Scientist: The target is a DUF4241 domain-containing protein from Massilimicrobiota: MNNIEKITKRDNVEYIGDIELDKECTVSDPCYNMETWCMCKLKDMLPGNYHCFIKKNNDGLVSTLYIYHEKYIREPKTMIDFVSVDSGQAGFYDSDYFIKTRGKDDEEWKWYKEICSLTYHSDSSELTGGTKDKKCCVSSSGDGDGSYPLFIHKNTKGQIVSACIQYL

The starting binder is a nanobody, numbered sequentially along its chain: QVQLVESGGGLVQPGGSLRLSCAASRSDSSGLVMGWYRQAPGKERESVASHGTRGNTYYADSVKGRFTISRDNAKNTVYLQMNSLKPEDTAVYYCTTYDRDTHRESWGQGTQVTVSS

Predicted complex (target, then binder):
Amino acid sequence: MNNIEKITKRDNVEYIGDIELDKECTVSDPCYNMETWCMCKLKDMLPGNYHCFIKKNNDGLVSTLYIYHEKYIREPKTMIDFVSVDSGQAGFYDSDYFIKTRGKDDEEWKWYKEICSLTYHSDSSELTGGTKDKKCCVSSSGDGDGSYPLFIHKNTKGQIVSACIQYL
Amino acid sequence: QVQLVESGGGLVQPGGSLRLSCAASRSDSSGLVMGWYRQAPGKERESVASHGTRGNTYYADSVKGRFTISRDNAKNTVYLQMNSLKPEDTAVYYCTTYDRDTHRESWGQGTQVTVSS
């Protein structure tokens, strides 16, 4: 059983795609511009491919957004910071990608509107999550706006290999 | 790195209370997320409670309503008031910080809490 299958069965979660991260990952509501107090940064990521998952509760709300480096399955249980949410969604982004897309795109909100289509499917009225450009993953944030704990797990070299935002 | 000094652990009967303290060695701790982890024998460390830089708090489900985290910025100290203690709360409790500017965490040496009749 591959790691996607192991995690899906263990946690009863839905696989939503992969992203590629370098050493730094931004964790933020996509509505925030760069360098606000509302954003978190994870600096010591193990570079590589990450599998992304959501967990939904019995009401169909996303309760958790996870990322795991493709070689790791260890659940992130070390709480380090809080993620602020003002547009009912949050995500994990390669930090250089985020700077180039959300950090500088004030004029048309085109990228942000594309993100919103990943977290809410209007044709089914489903609150969910998805990935974009292999550089970001996002989900709706449980009951919506709020402040939510960010958890990580580090390997023995001190690199972050998994993380999650716990909404519910 | 921030040096952390914990105190307040000990032996207490079920239903009792303890207050843990953790003083940070730097003169301005306002940029730190400060909190508490615990590790029971044979188990992994788990987050217990955290106090964010803007006053937001997190509690593990197992301690909600019984534990209260608070912070005195003038003393660079975080407190964990533990009420209605249960044998399952027996663990070494570690004070932790996360510096949002440097993205570095620091850990204290831990203080033992034992809840036993």

All structures and binding changes here are computed predictions, not measurements.

Consider S50M and N56F in the binder's CDR2. Ser50 touches target Met79 and Phe82, while Asn56 touches Phe82 and hydrogen-bonds to Ser147. Do they raise, lower or preserve binding?

Colleague: They raise predicted binding, and this mutant becomes the running best. Met50 rests against target Met79, and Phe56 against Trp37, Phe82 and Ser147. Added hydrophobic contact probably outweighs the lost hydrogen bond, though neither mutation can be credited alone.

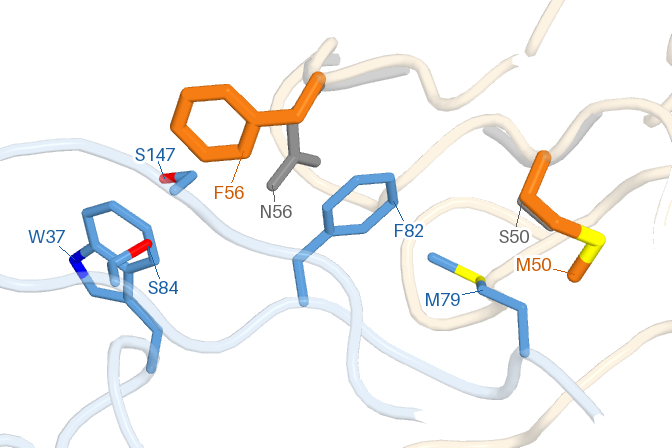
S50M and N56F near target Trp37, Met79, Phe82 and Ser147, with old side chains gray, new ones orange and target residues blue. Each close-up shows one of several predicted models, with close polar atoms joined by dashes; the text goes by what most predictions agree on, which may be fewer bonds.

Scientist: Binder Val33, in CDR1, meets target Asp81, and Gly52 grazes Phe82. What do V33T and G52P do to binding?

Colleague: They greatly weaken predicted binding, and no reliable pose emerges. Proline may force a backbone shape that CDR2 cannot accommodate.

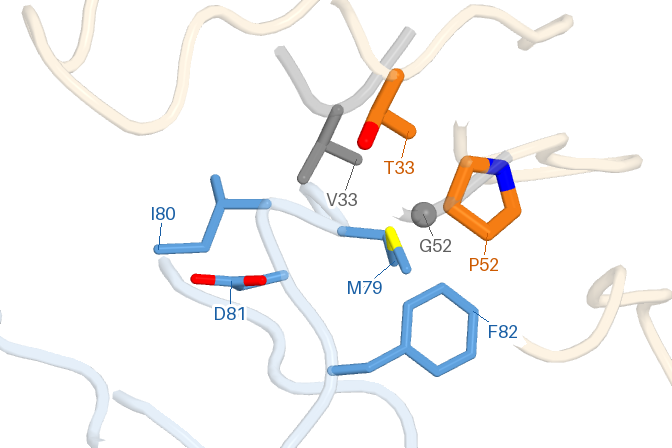
V33T and G52P near target Asp81 and Phe82.

Scientist: In CDR3, Arg100 forms a salt bridge with target Asp81 and hydrogen-bonds to the Trp37 and Met39 backbones. Glu105 pairs with target Lys154. Do R100V and E105F push affinity up or down?

Colleague: Far down, by prediction, with no dependable pose. Neither hydrophobic replacement can form a salt bridge, which is the likely cost.

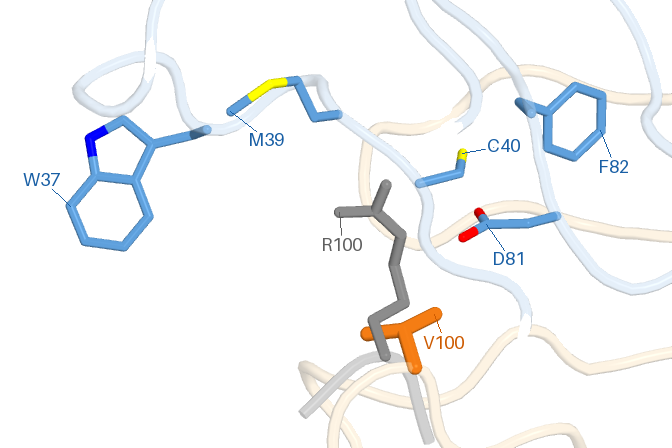
R100V near target Trp37, Met39 and Asp81.

Scientist: Gain, loss or no change from G52K alone, at the glycine skimming target Phe82?

Colleague: A large predicted loss, with the binder's placement uncertain. Together with the proline mutant, this suggests the position needs glycine's small size or flexibility.

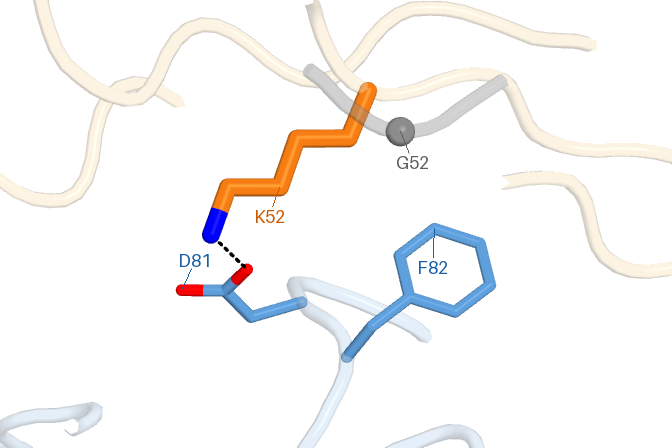
G52K near target Asp81 and Phe82.

Scientist: Binder Met50 contacts target Met79, and Thr57 brushes Phe82. Suppose someone swaps in M50F and T57R. Is that an upgrade?

Colleague: No, a predicted downgrade. Phe50 and Arg57 keep the same partners, so the contacts don't explain it.

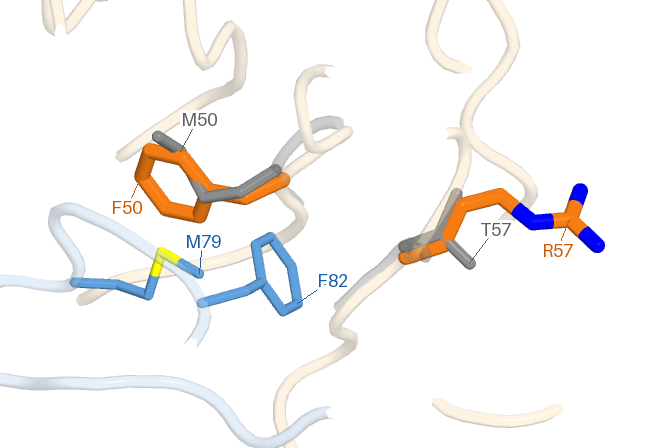
M50F and T57R near target Met79 and Phe82.

Scientist: Binder Arg54 leans on target Trp37. His103 touches target Lys41 and Lys43, hydrogen-bonding to the Lys41 backbone. Should I expect R54F and H103W to boost binding?

Colleague: No, expect a decline. Phe54 still meets target Trp37, Trp103 adds Cys40 but loses the hydrogen bond, and binder Val33 reaches Phe82. Losing that bond or arginine's charge could be responsible.

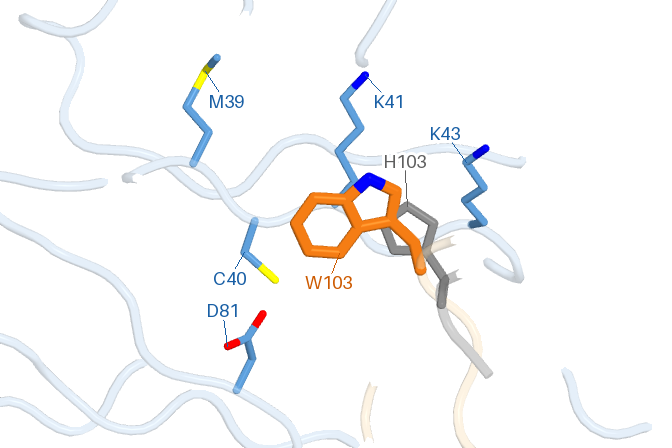
H103W near target Cys40, Lys41 and Lys43.

Scientist: Consider Y98R and H103K in CDR3. Both old residues hydrogen-bond to the target's Lys41 backbone, and Tyr98 lies against Ile80 and Asp81. Is binding raised, lowered or preserved?

Colleague: Sharply lowered in the prediction, with no trustworthy pose. Target Lys41 and Lys43 may repel the new positive charges, and tyrosine's ring is gone too.

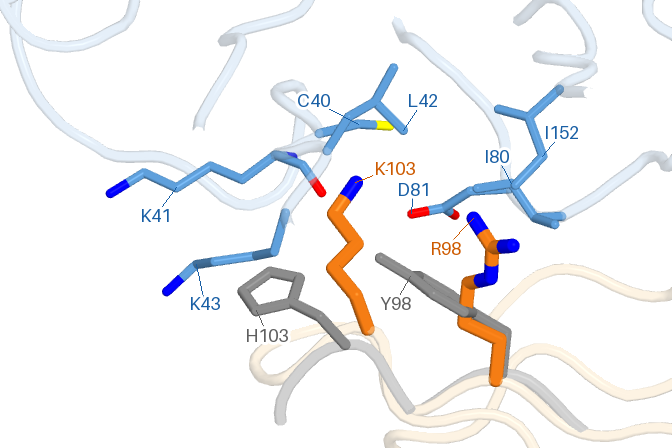
Y98R and H103K, laid onto the earlier design's pose, near target Lys41, Lys43, Ile80 and Asp81.

Scientist: What do R100K and H103N do, given that Arg100 pairs with target Asp81 and His103 holds Lys41?

Colleague: Nothing notable; predicted binding holds about steady, and the running best stays. Lys100 keeps the salt bridge without arginine's backbone bonds. Asn103 hydrogen-bonds to target Lys43, Asp44 and Lys154. The pose shifts, and the framework trades contacts with target Arg74, Thr78 and Met79 for Lys77. These exchanges seem to balance.

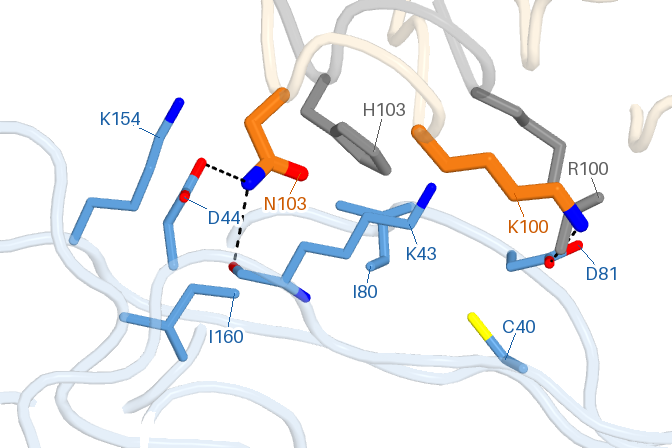
R100K and H103N near target Lys43, Asp44, Asp81 and Lys154, with the old binder laid onto the new pose.

Scientist: In CDR2, Tyr58 nestles against target Met79, Phe82, Pro149 and Phe151, while Thr57 hardly reaches Phe82. In your opinion, do T57S and Y58K move affinity up or down?

Colleague: Steeply down, as modelled, and the pose is unresolved. A charged lysine is probably a poor substitute for a ring on that hydrophobic patch.

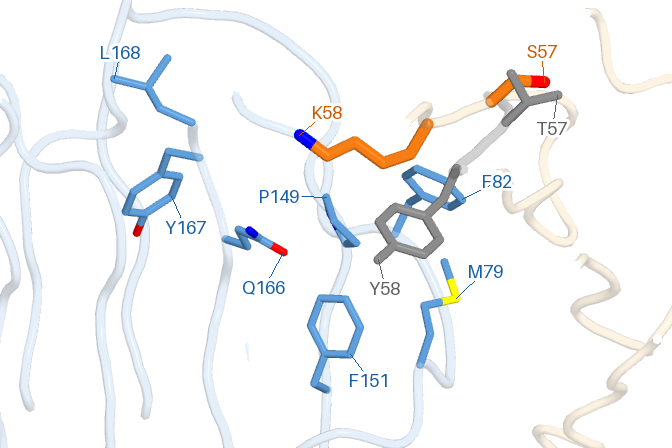
T57S and Y58K near target Met79, Phe82, Pro149 and Phe151.

Scientist: Binder Phe56 touches target Trp37, Phe82 and Ser147. Gain, loss or no change from F56M?

Colleague: A predicted gain, so Met56 joins Met50 in the running best. It touches only target Phe82. A flexible side chain may fit more comfortably, though the contacts alone don't show why.

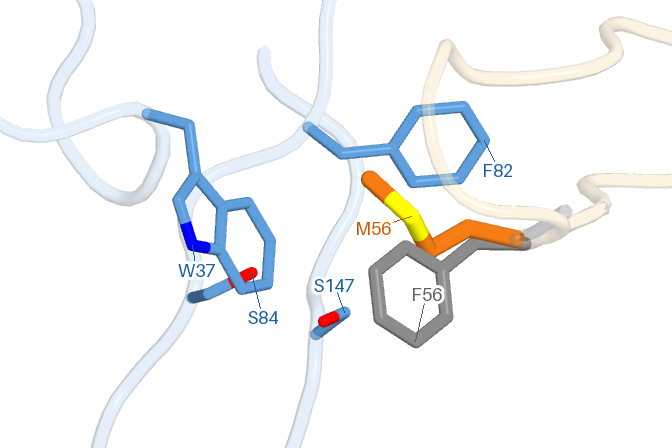
F56M near target Trp37, Phe82 and Ser147.

Scientist: Suppose M50L and Y58R go in, where Met50 meets target Met79 and Tyr58 covers the hydrophobic patch. An upgrade?

Colleague: No, a severe predicted downgrade, without a credible pose. Charge at position 58 is again the suspect, although leucine may contribute.

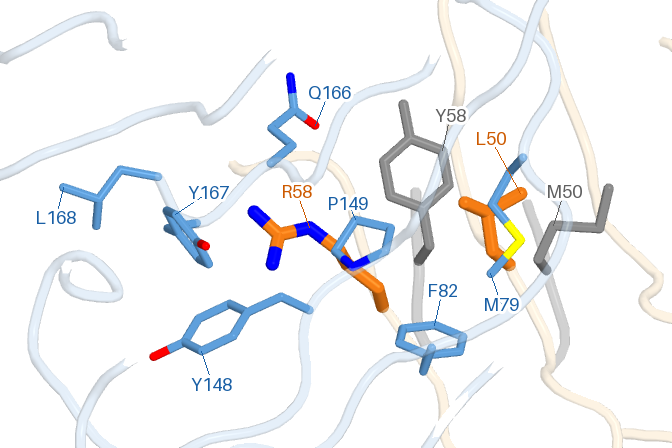
M50L and Y58R near target Met79, Phe82 and Pro149.

Scientist: Binder Met56 sits against target Phe82, and His103 against Lys41 and Lys43. Should I expect a boost from M56H and H103D?

Colleague: No, expect a steep decline. His56 hydrogen-bonds to target Ser147 and the Asp103 backbone to Lys154, but Asp103 lies near target Asp44, which probably repels it. The pose shifts, and binder Ser47 loses its hydrogen bond to the target's Met79 backbone.

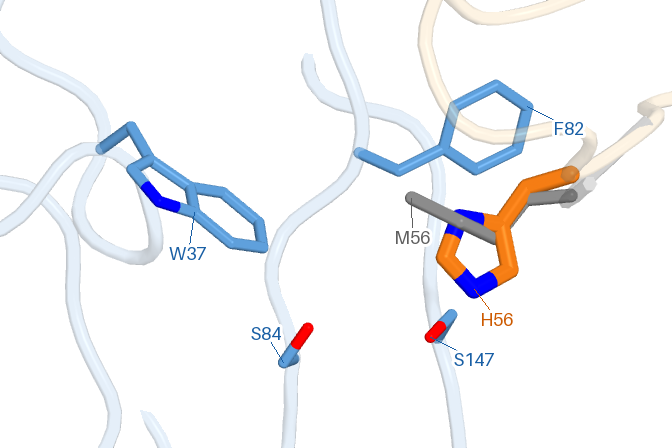
M56H near target Phe82 and Ser147.

Scientist: Consider Y58L alone, replacing the ring on target Met79, Phe82, Pro149 and Phe151. Does it raise, lower or preserve binding?

Colleague: It lowers predicted binding greatly, leaving no convincing pose. Being hydrophobic is apparently not enough; this patch seems to need a broad aromatic face.

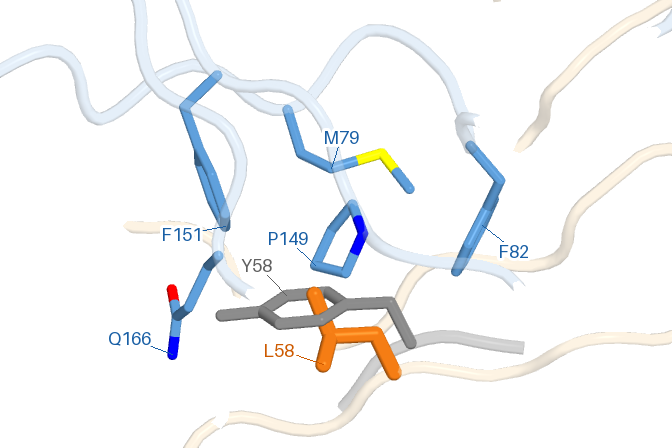
Y58L near target Met79, Phe82, Pro149 and Phe151.

Scientist: Binder Met50 and Met56 contact target Met79 and Phe82, respectively. What do M50I and M56F do?

Colleague: They weaken modelled binding substantially. Ile50 still meets target Met79, and Phe56 regains Trp37 and Ser147. Binder Ser47 gains a hydrogen bond to the target's Lys77 backbone, while Val33 loses Asp81. Restoring phenylalanine undoes an earlier gain, and branched isoleucine may fit less well than methionine.

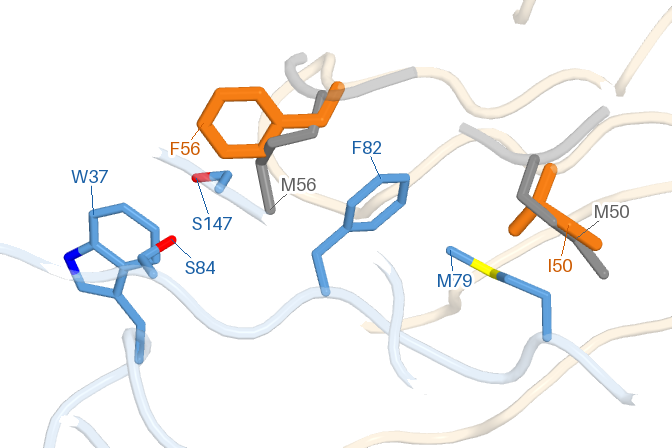
M50I and M56F near target Trp37, Met79, Phe82 and Ser147.

Scientist: Binder Thr57 only skims target Phe82, whereas Arg100 pairs with Asp81. Would you say T57Y and R100I send affinity up or down?

Colleague: Far down in the prediction, with no settled pose. Losing the salt bridge is a plausible cause, though the bulky tyrosine could also matter.

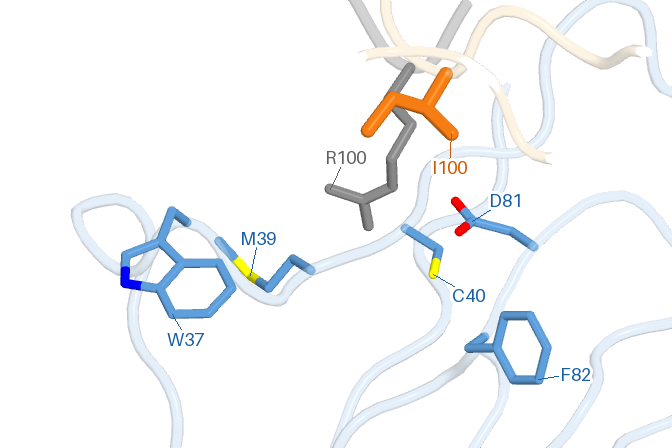
R100I near target Trp37, Met39 and Asp81.

Scientist: Gain, loss or no change from Y58W and H103W? Tyr58 occupies the target's hydrophobic patch, and His103 contacts its Lys41 and Lys43.

Colleague: A predicted gain, and both enter the running best. Trp58 keeps tyrosine's partners, Trp103 lies along target Cys40, Lys41 and Lys43, and binder Glu105 now touches Ile80. Larger rings may bury more surface. H103W also appears in the weaker mutant with R54F, so its own effect is unclear.

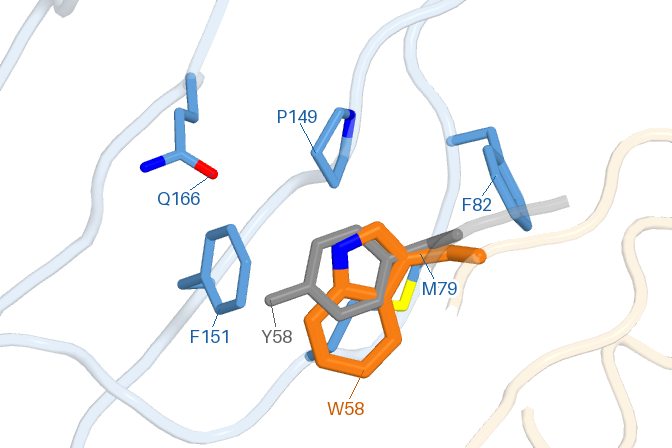
Y58W near target Met79, Phe82, Pro149 and Phe151.

Scientist: Binder Val33 and Arg100 both contact target Asp81, and the arginine also bonds to the Met39 backbone. Suppose someone swaps in V33I and R100Q. An upgrade?

Colleague: No, a large predicted downgrade. Ile33 still touches Asp81, but Gln100 offers it only a hydrogen bond, and binder Met50, Tyr98 and Glu105 lose some packing. This fits a need for positive charge at position 100.

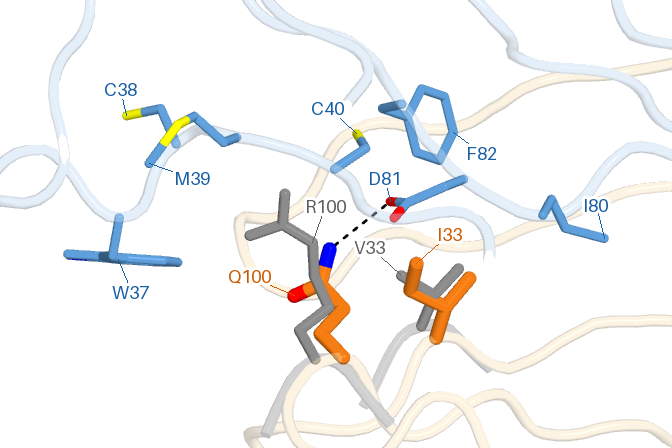
V33I and R100Q near target Met39, Ile80, Asp81 and Phe82.

Scientist: Which design is best overall?

Colleague: The one carrying S50M, N56M, Y58W and H103W, predicted to bind far better than the start, with a confidently modelled interface: QVQLVESGGGLVQPGGSLRLSCAASRSDSSGLVMGWYRQAPGKERESVAMHGTRGMTWYADSVKGRFTISRDNAKNTVYLQMNSLKPEDTAVYYCTTYDRDTWRESWGQGTQVTVSS

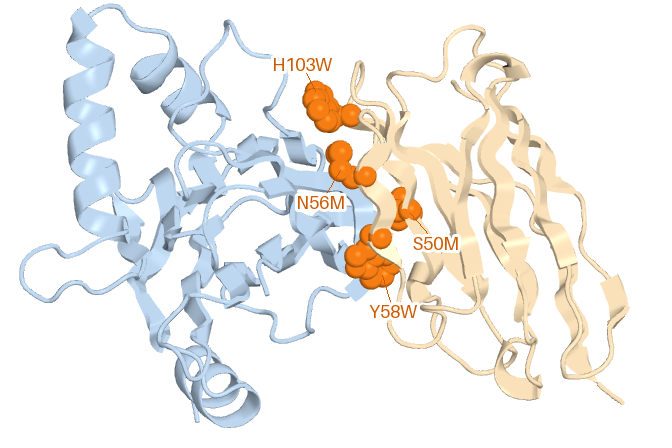
The final complex, with the target pale blue, the binder pale orange and the changed side chains as orange spheres.

Scientist: What does this target want from a binder?

Colleague: The predictions favor a large aromatic at binder position 58, over target Met79, Phe82, Pro149 and Phe151, with flexible methionines nearby at 50 and 56. In CDR3, they favor a positive charge at 100 facing target Asp81, and accommodate tryptophan at 103. The best design also keeps Tyr98 on target Lys41 and Ile80, Glu105 paired with Lys154, and framework Tyr37 and Ser47 bonded to the target's Met79 backbone.

They argue against replacing binder Gly52 or removing the ring at 58. Less certainly, because those mutations come in pairs, they disfavor a neutral residue at 100, a charged one at 103, and branched or aromatic side chains at 50.